The target is PurS, a subunit of phosphoribosylformylglycinamidine synthase, from Actinomycetes: MPVPVAAAGKLLDVRCPSPGASTTTEEQHVARVVVEVMPKAEILDPQGQAITGALSRLGFAGVTDVRQGKRFELEVDGSVGDEELEKIAESLLANTVIEDWAIRRIDGDA

The starting binder is a nanobody: QVQLVESGGGLVQAEGSLRLSCLVSGDTSVLAPEGWYRQAPGKQREFVARISAAGRAEYADSVRGRFTISKDNSKKTLYLQMGSLQPEDTAVYYCRLSAFPEYWGQGTQVTVSS

A model of the two together, with the target as the first chain:
């Protein structure tokens, strides 16, 4: 029986990394995450107040308050867990002194 | 859908202690700060305490040092340990998940007698 030919030249047997062999092996399963950030209810929102006033002058008297916020849409791989997402929201996306945040994971198969 | 169910309220004498619980059930894909609010008769609902999933707690000045918020992720339960209770703490206490839109529990009555 001939010796089974091991795949000669397995890149795993190469003791130095090949510059061109380091192509990314991206997984196509990227999850989508939404982070919404709004001013805390007790904190003044000057842009919202300005809009509320303008709406009244334009005849939209039924709009008695406007509050403005931010929406961030993130694409994350499977290594990003809930604790990391919360740290991102609290440290980078929201000023937690004056803003609240909320995170929702969305199915990535869209 | 997220459901919040409070329990642990009741009648307690001044300087006493009470622990409130809030069971969080349903859709857990939403991450947001969890907290306690209260509403005394004839008053507006006010903030009491909140805690992030990372465990960072924030308190209203009126309860700082007397109340402790905590959570047990394995039981999906938010707690409010209330100590040194005073008649001014009498209120319906509500659990909140501060998402957009937010979720509220039905409330639990706390009555502090002198």
């Amino acid at each position: 029986m001939p010796v089974p030919v091991a795949a000669a030249g397995k890149l795993l047997d190469v003791r130095c990394p090949s510059p061109g062999a380091s192509t990314t092996t991206e997984e196509q399963h990227v999850a989508r995450v939404v982070v919404e950030v709004m001013p805390k209810a007790e904190i003044l929102d000057p842009q919202g107040q300005a809009i509320t006033g303008a709406l009244s002058r334009l005849g939209f008297a039924g709009v008695t308050d406007v509050r403005q916020g931010k929406r961030f849409e993130l694409e994350v791989d499977g290594s990003v867990g809930d604790e990391e997402l919360e740290k991102i929201a609290e440290s980078l996306l929201a000023n937690t002194v004056i803003e609240d945040w909320a995170i929702r994971r969305i199915d990535g198969d869209a | 859908q997220v459901q919040l169910v409070e329990s642990g309220g009741g009648l307690v004498q001044a300087e006493g202690s009470l622990r409130l619980s809030c069971l969080v059930s349903g859709d857990t894909s939403v991450l947001a700060p969890e907290g306690w609010y209260r509403q005394a008769p004839g008053k507006q609902r006010e903030f009491v305490a909140r805690i992030s999933a990372a465990g960072r707690a924030e308190y209203a000045d009126s309860v700082r040092g007397r109340f402790t918020i905590s959570k047990d992720n394995s039981k999906k339960t938010l707690y409010l340990q209330m100590g040194s209770l005073q008649p001014e703490d009498t209120a319906v206490y509500y659990c909140r998940l501060s998402a957009f839109p937010e979720y509220w529990g039905q409330g639990t009555q706390v009555t502090v007698s002198s």

The site spans target strand residues E36 to M38 and D100 to R105, a loop carrying K40, A41 and E42, and an acidic helical face of D82, E86 and E90. Initially, the binder's CDR1 lies along target W101 to R105, CDR2 meets the helical face, and F100 of CDR3 rests across the strands. Numbering is sequential along each chain and follows no antibody scheme. All structures, and all verdicts on how a change affects binding, are computed rather than measured.

## Variant 1: P33F and S52V

Together, P33F and S52V raise predicted affinity over the starting design. In CDR1, proline contacts target W101, while the larger phenylalanine also reaches target D100. In CDR2, valine gives up serine's hydrogen bond to target E90. Elsewhere, binder V30 meets target R104 and binder Y37 hydrogen-bonds to target E42, while binder S29 loses its backbone bond to target R105. Neither change can be credited alone, and both enter the running best.

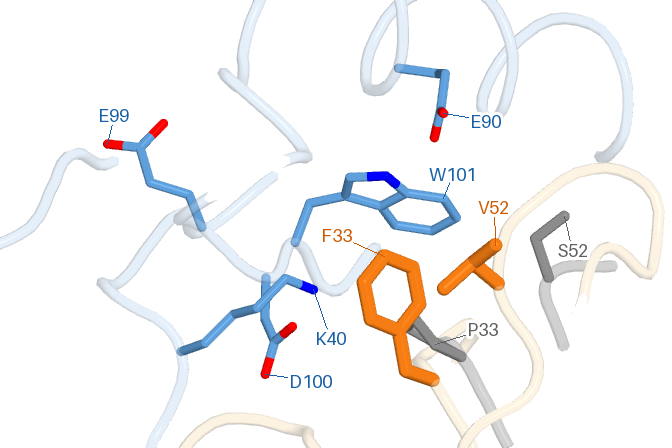
P33F and S52V near target E90, D100 and W101, with old side chains gray, new ones orange and target residues blue. In every panel, a dashed line is a polar contact in that particular model; only those that persist from model to model count as bonds in the text.

## Variant 2: A54S

A54S is expected to enhance affinity and joins the running best. Both side chains only graze target E86 from CDR2, so the local contact does not explain the gain. The benefit may be indirect: binder R50 gains a salt bridge to target D100, which binder F100 releases, and binder V52 settles against target W101.

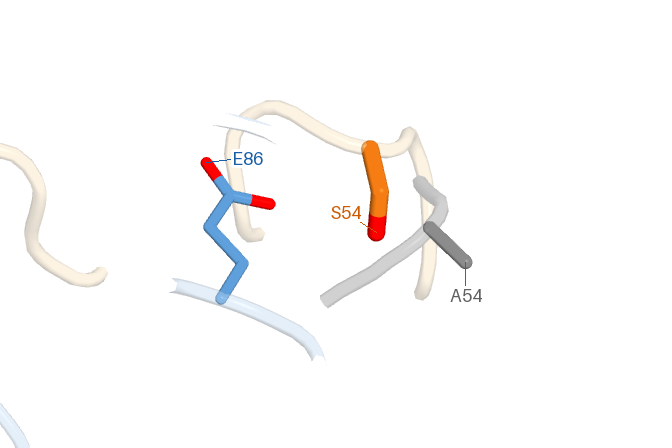
A54S beside target E86.

## Variant 3: L31I, F33M and R96K

With L31I, F33M and R96K, predicted affinity is lower, and the running best stands. Isoleucine and methionine preserve their predecessors' CDR1 contacts, and isoleucine adds target E86. Lysine in CDR3 loses a faint contact with target A41. The binder's framework residues Y37 and F47 both leave target E42, which may outweigh the contacts gained.

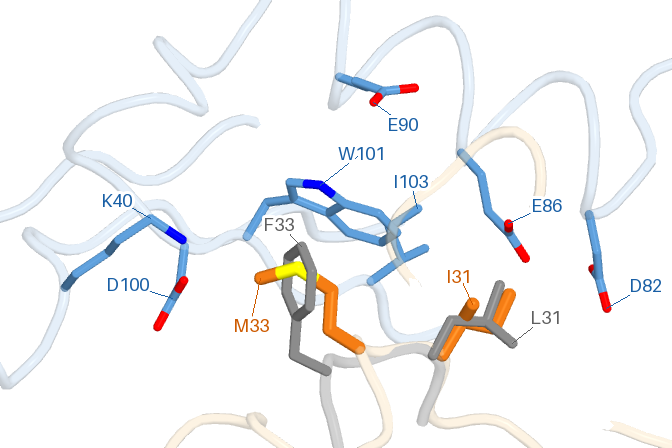
L31I and F33M among target D82, E86, D100, W101 and I103.

## Variant 4: L31Y

L31Y is expected to reduce affinity greatly and is dropped. Leucine lies against target D82 and I103. Tyrosine retains D82 and the backbone hydrogen bond to I103, but no longer packs against I103. Its broad, rigid ring probably fits this aliphatic neighbour less well.

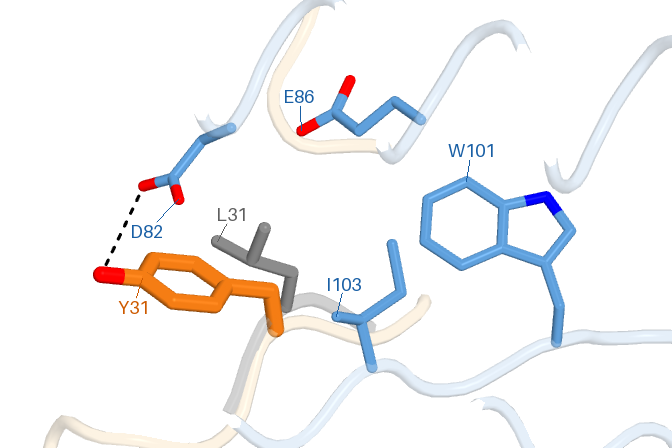
L31Y near target D82, E86, W101 and I103.

## Variant 5: S29T and R96K

Pairing S29T with R96K lowers predicted affinity, so neither is kept. Threonine restores the CDR1 backbone bond to target R105, while lysine loses arginine's light touch on target A41. Binder Y37 and F47 again part from target E42. R96K is a plausible cause, but is never tested alone.

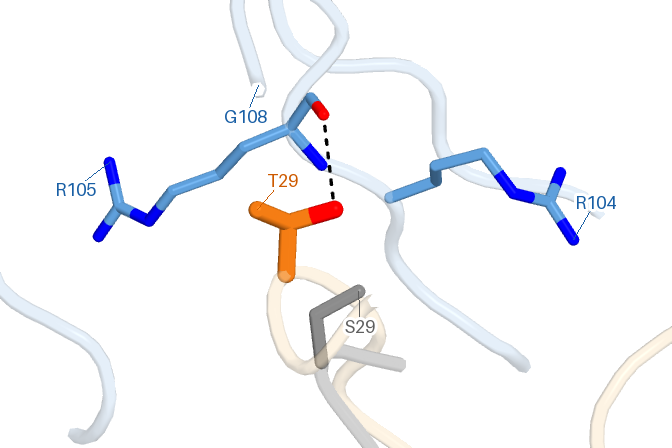
S29T near target R104, R105 and G108.

## Variant 6: A53Y, R56N and F100H

Predicted affinity is much lower with A53Y, R56N and F100H, and all are discarded. The binder shifts on the target. Tyrosine reaches target D82, but neutral asparagine loses the CDR2 salt bridge to target E90. Histidine keeps target E36 and M38 while losing phenylalanine's contacts with target W101, A102 and R104. Either loss could contribute.

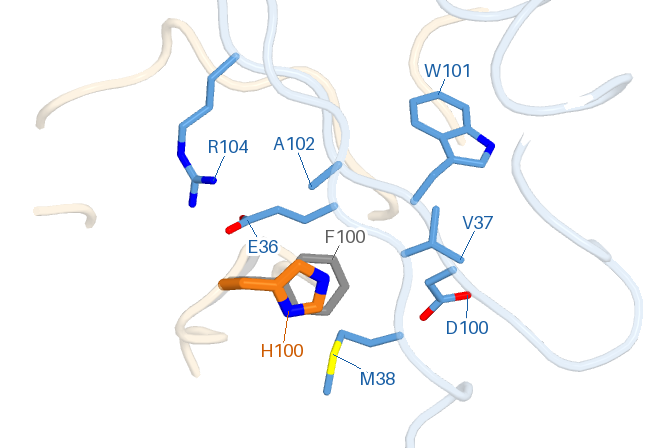
F100H over target E36, M38, W101, A102 and R104.

## Variant 7: L31V, A53H and S54A

The combination of L31V, A53H and S54A is expected to reduce affinity and is set aside. The shorter valine stops packing against target I103, histidine gains a backbone-mediated hydrogen bond with target E86, and alanine undoes the favourable A54S. Binder Y37, F47 and R50 all disengage from target E42, so this loop contact can lapse without R96K.

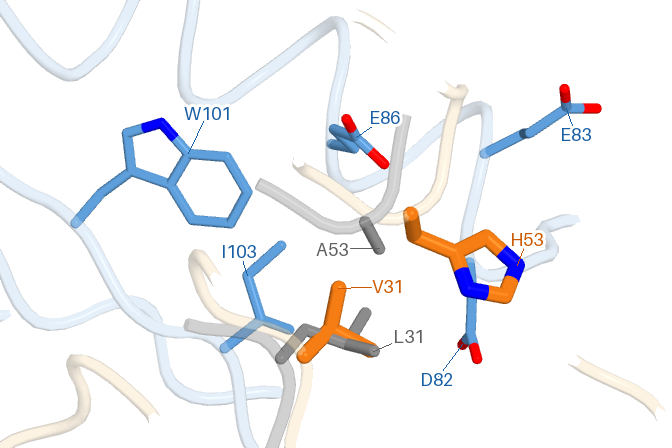
L31V and A53H near target D82, E86 and I103.

## Variant 8: A57T

A57T leaves predicted affinity essentially unchanged, and the running best stays as it is. Neither side chain at this CDR2 position holds a lasting contact with the target. A hydrogen bond appears between binder S54 and target E86, without evident benefit.

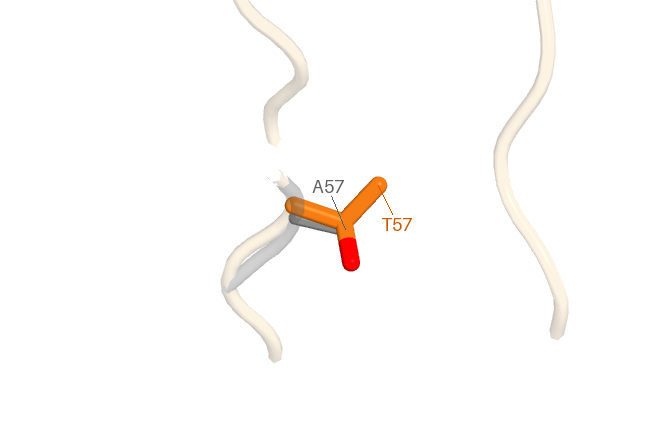
A57T, with no target residue close enough to draw.

## Variant 9: R56Q and E58W

R56Q with E58W gives much lower predicted affinity and is not retained. In the running best, these CDR2 residues form salt bridges, R56 with target E90 and E58 with target K40. Removing both charges plausibly explains the result, but the variant cannot be placed reliably on the target, so its contacts are unknown.

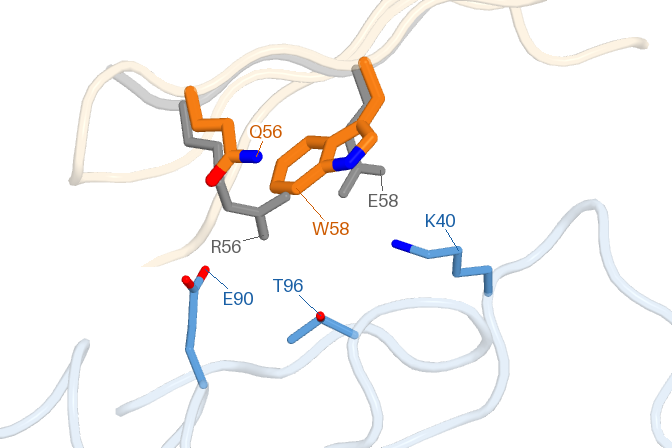
R56Q and E58W laid onto the earlier design's pose, near target K40, E90 and T96.

## Variant 10: A32Q, R50E and R96N

A32Q, R50E and R96N are expected to reduce affinity sharply, and none is kept. Beforehand, binder A32 sits against target A102, binder R96 brushes target A41, and binder R50 bridges target E42 and D100. Glutamate would probably be repelled by those two acids, although the binding geometry is uncertain and the other changes may contribute.

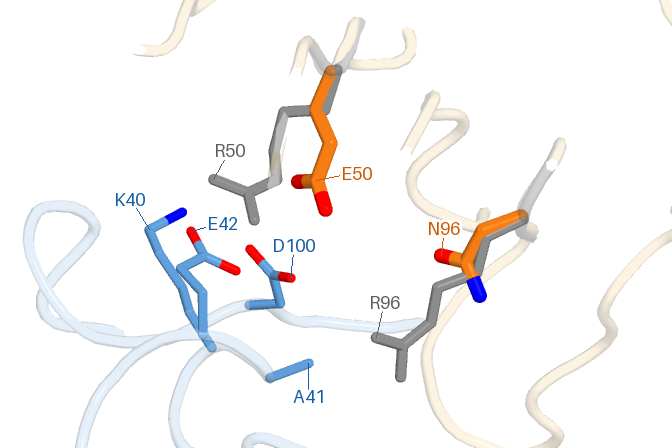
R50E and R96N laid onto the earlier design's pose, near target K40, A41, E42 and D100.

## Variant 11: R50K and E58D

With R50K and E58D, predicted affinity is far lower than for the running best, which stands. Both charges are conserved, yet no dependable pose emerges. Lysine lacks arginine's broad guanidinium group for spanning target E42 and D100, and aspartate has less reach toward target K40. Shape therefore seems to matter at one or both positions.

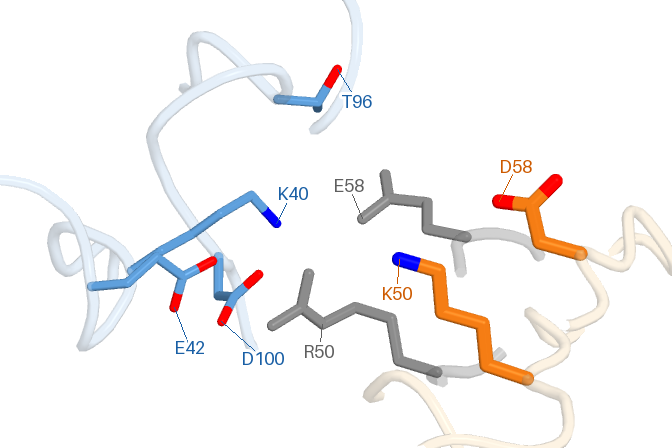
R50K and E58D near target K40, E42, T96 and D100.

## Variant 12: L31H and A53I

L31H and A53I lower predicted affinity and are left behind. Histidine hydrogen-bonds to target D82, and isoleucine meets target E86 more fully than alanine does. However, histidine loses leucine's packing against target I103, as tyrosine and valine do. The new contacts apparently fail to repay that nonpolar one.

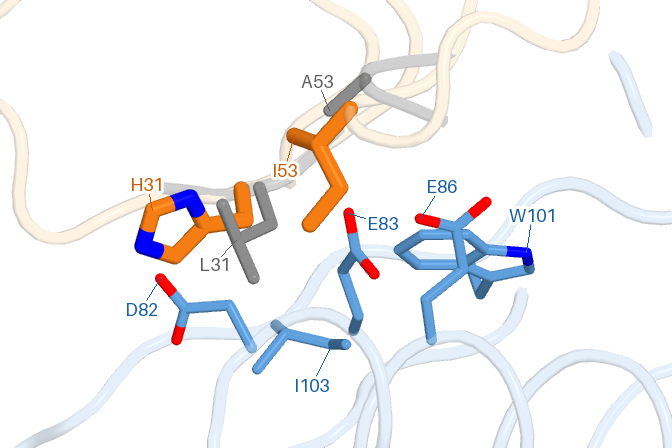
L31H and A53I beside target D82, E86 and I103.

## Variant 13: E58Y and F100H

Combining E58Y and F100H is expected to reduce affinity greatly, so the running best remains. Tyrosine trades the salt bridge with target K40 for a hydrogen bond to target E90. The smaller, more polar histidine again loses target W101 and A102. A new salt bridge from binder R96 to target D100 does not appear to compensate.

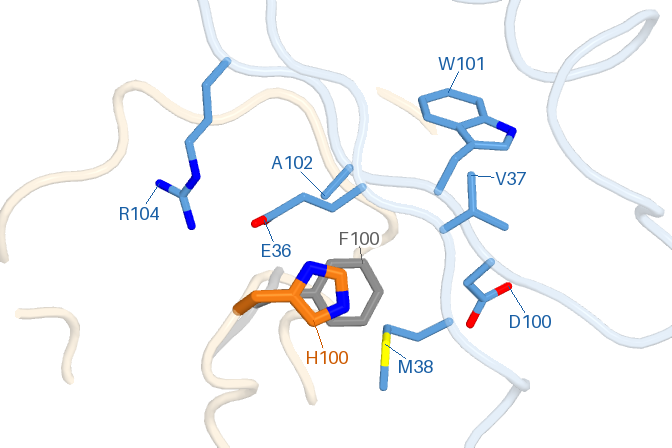
F100H near target E36, M38, D100, W101 and A102.

## Variant 14: V30D, A32Y and F100L

Predicted affinity is much lower after V30D, A32Y and F100L, and none carries forward. Aspartate stays against target R104 and adds a hydrogen bond to the backbone of target R105. Tyrosine only skims target W101 and A102, perhaps being too bulky for alanine's place. Leucine retains just target E36 and A102 from phenylalanine's footprint.

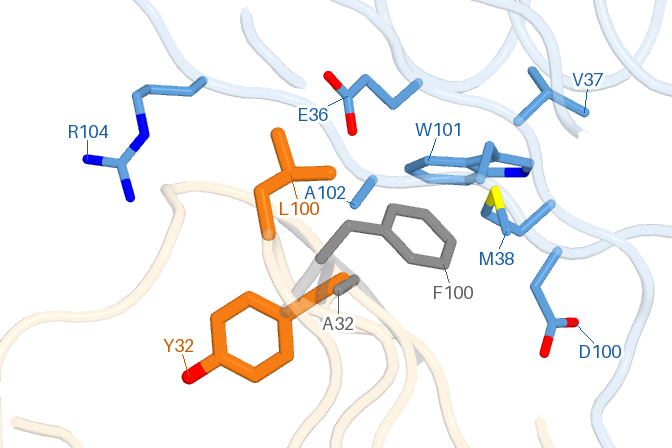
F100L and A32Y near target E36, M38, W101 and A102.

## Variant 15: R50L

R50L alone gives far lower predicted affinity and is rejected. Leucine removes a like charge beside target K40, but cannot form arginine's salt bridges to target E42 and D100. The variant's pose is unresolved, yet the outcome suggests that those bridges outweigh the repulsion.

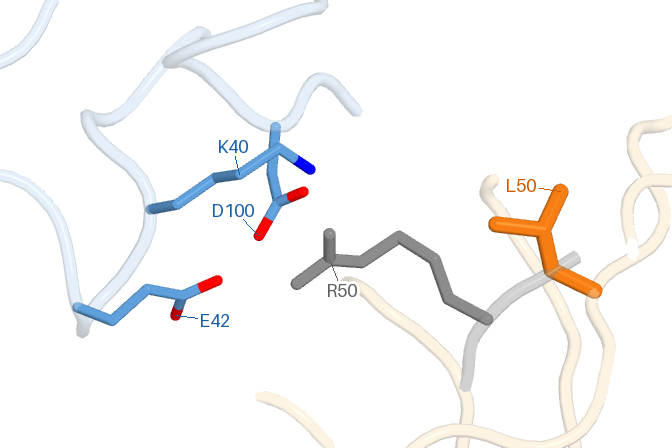
R50L among target K40, E42 and D100.

## Variant 16: F33L

F33L is expected to reduce affinity markedly and is not adopted. Leucine contacts target D100 and W101 just as phenylalanine does, so the cost may lie further away: binder V30 leaves target R104, and binder Y37 and F47 leave target E42.

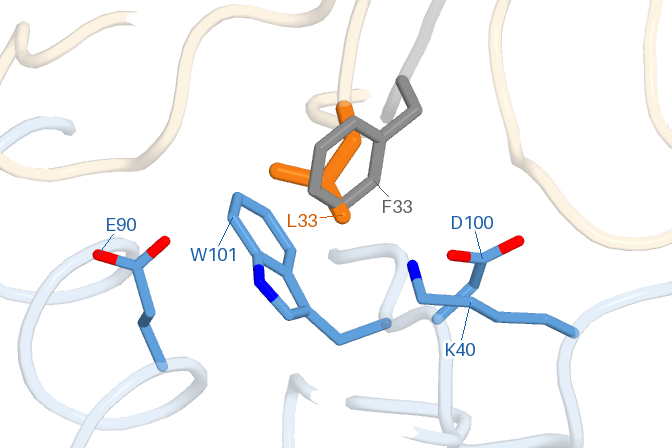
F33L near target K40, E90, D100 and W101.

## Variant 17: F100L

On its own, F100L lowers predicted affinity, and phenylalanine stays. Leucine holds target E36, M38 and R104 but loses target W101 and A102. A flat, nonpolar ring seems better able to span these strands. The steeper fall in variant 14 suggests an added cost there from V30D, A32Y or both.

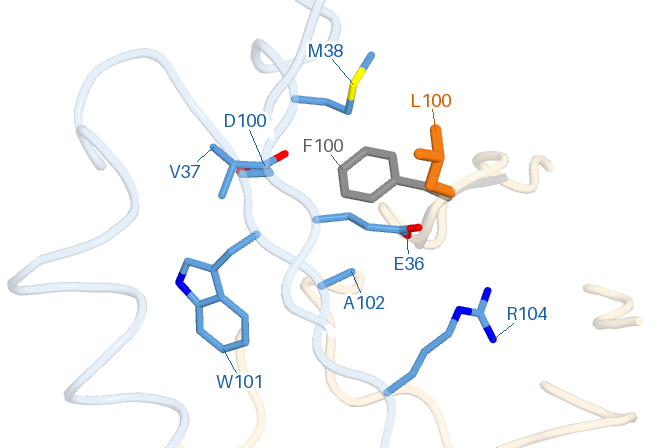
F100L over target E36, M38, W101, A102 and R104.

## Variant 18: V30I, F33P and A57T

With V30I, F33P and A57T, predicted affinity is higher, and all three enter the running best. Isoleucine touches target R104 more lightly than valine, proline keeps target D100 and W101, and threonine makes no stable contact. The gain may arise nearby, where binder L31 reaches target W101 and binder S54 hydrogen-bonds to target E86. A57T alone is neutral despite the same hydrogen bond, and the other changes are not separated. Proline's return suggests that position 33 needs no aromatic ring.

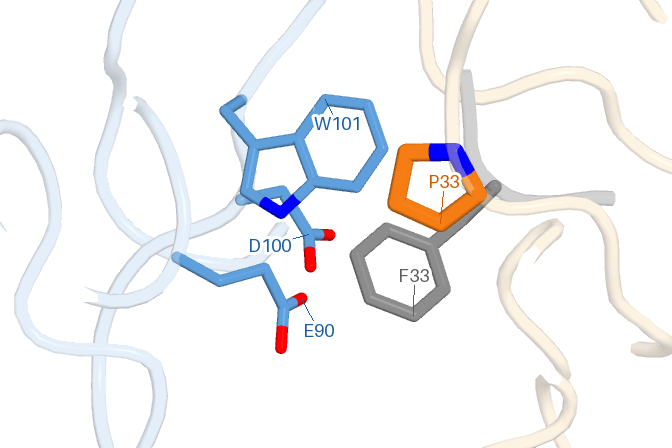
F33P near target E90, D100 and W101.

## What the target favors

Variant 18 is the overall best, with much higher predicted affinity than the starting design, from which it differs by V30I, S52V, A54S and A57T: QVQLVESGGGLVQAEGSLRLSCLVSGDTSILAPEGWYRQAPGKQREFVARIVASGRTEYADSVRGRFTISKDNSKKTLYLQMGSLQPEDTAVYYCRLSAFPEYWGQGTQVTVSS

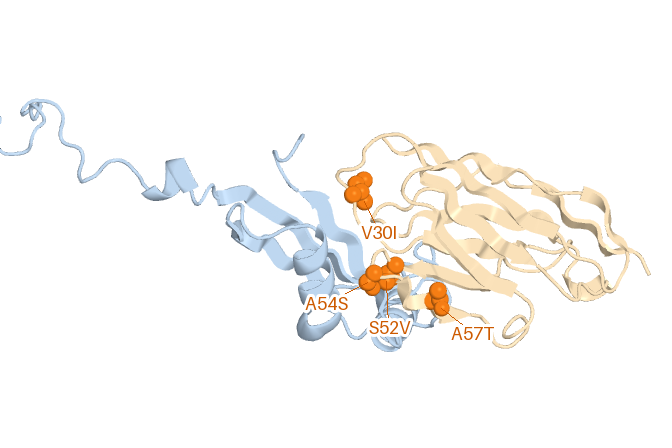
The final complex, with the target pale blue, the binder pale orange and side chains that differ from the start as orange spheres.

Along the target's strands, the predictions favor closely fitted nonpolar side chains. Binder L31 combines packing with a backbone hydrogen bond at target I103, a small binder A32 sits against target A102, and binder F100 spans target E36, M38, W101 and A102. Binder position 33 accepts proline or phenylalanine but fares poorly with leucine, so size alone is no guide.

Around this core, the predictions favor long, complementary charges: binder R50 for target E42 and D100, binder R56 for target E90, and binder E58 for target K40. Of these, only R50 is tested alone. The best design also keeps its framework residues Y37 and F47 against target E42, and meets target E86 with a compact V52 and a hydrogen-bonding S54.

The changes to avoid are those that neutralize or shorten the charged side chains, put a ring at binder position 31, or replace binder F100 with histidine or leucine. The predicted gains come from modest changes beside these anchors, with the anchors themselves left intact.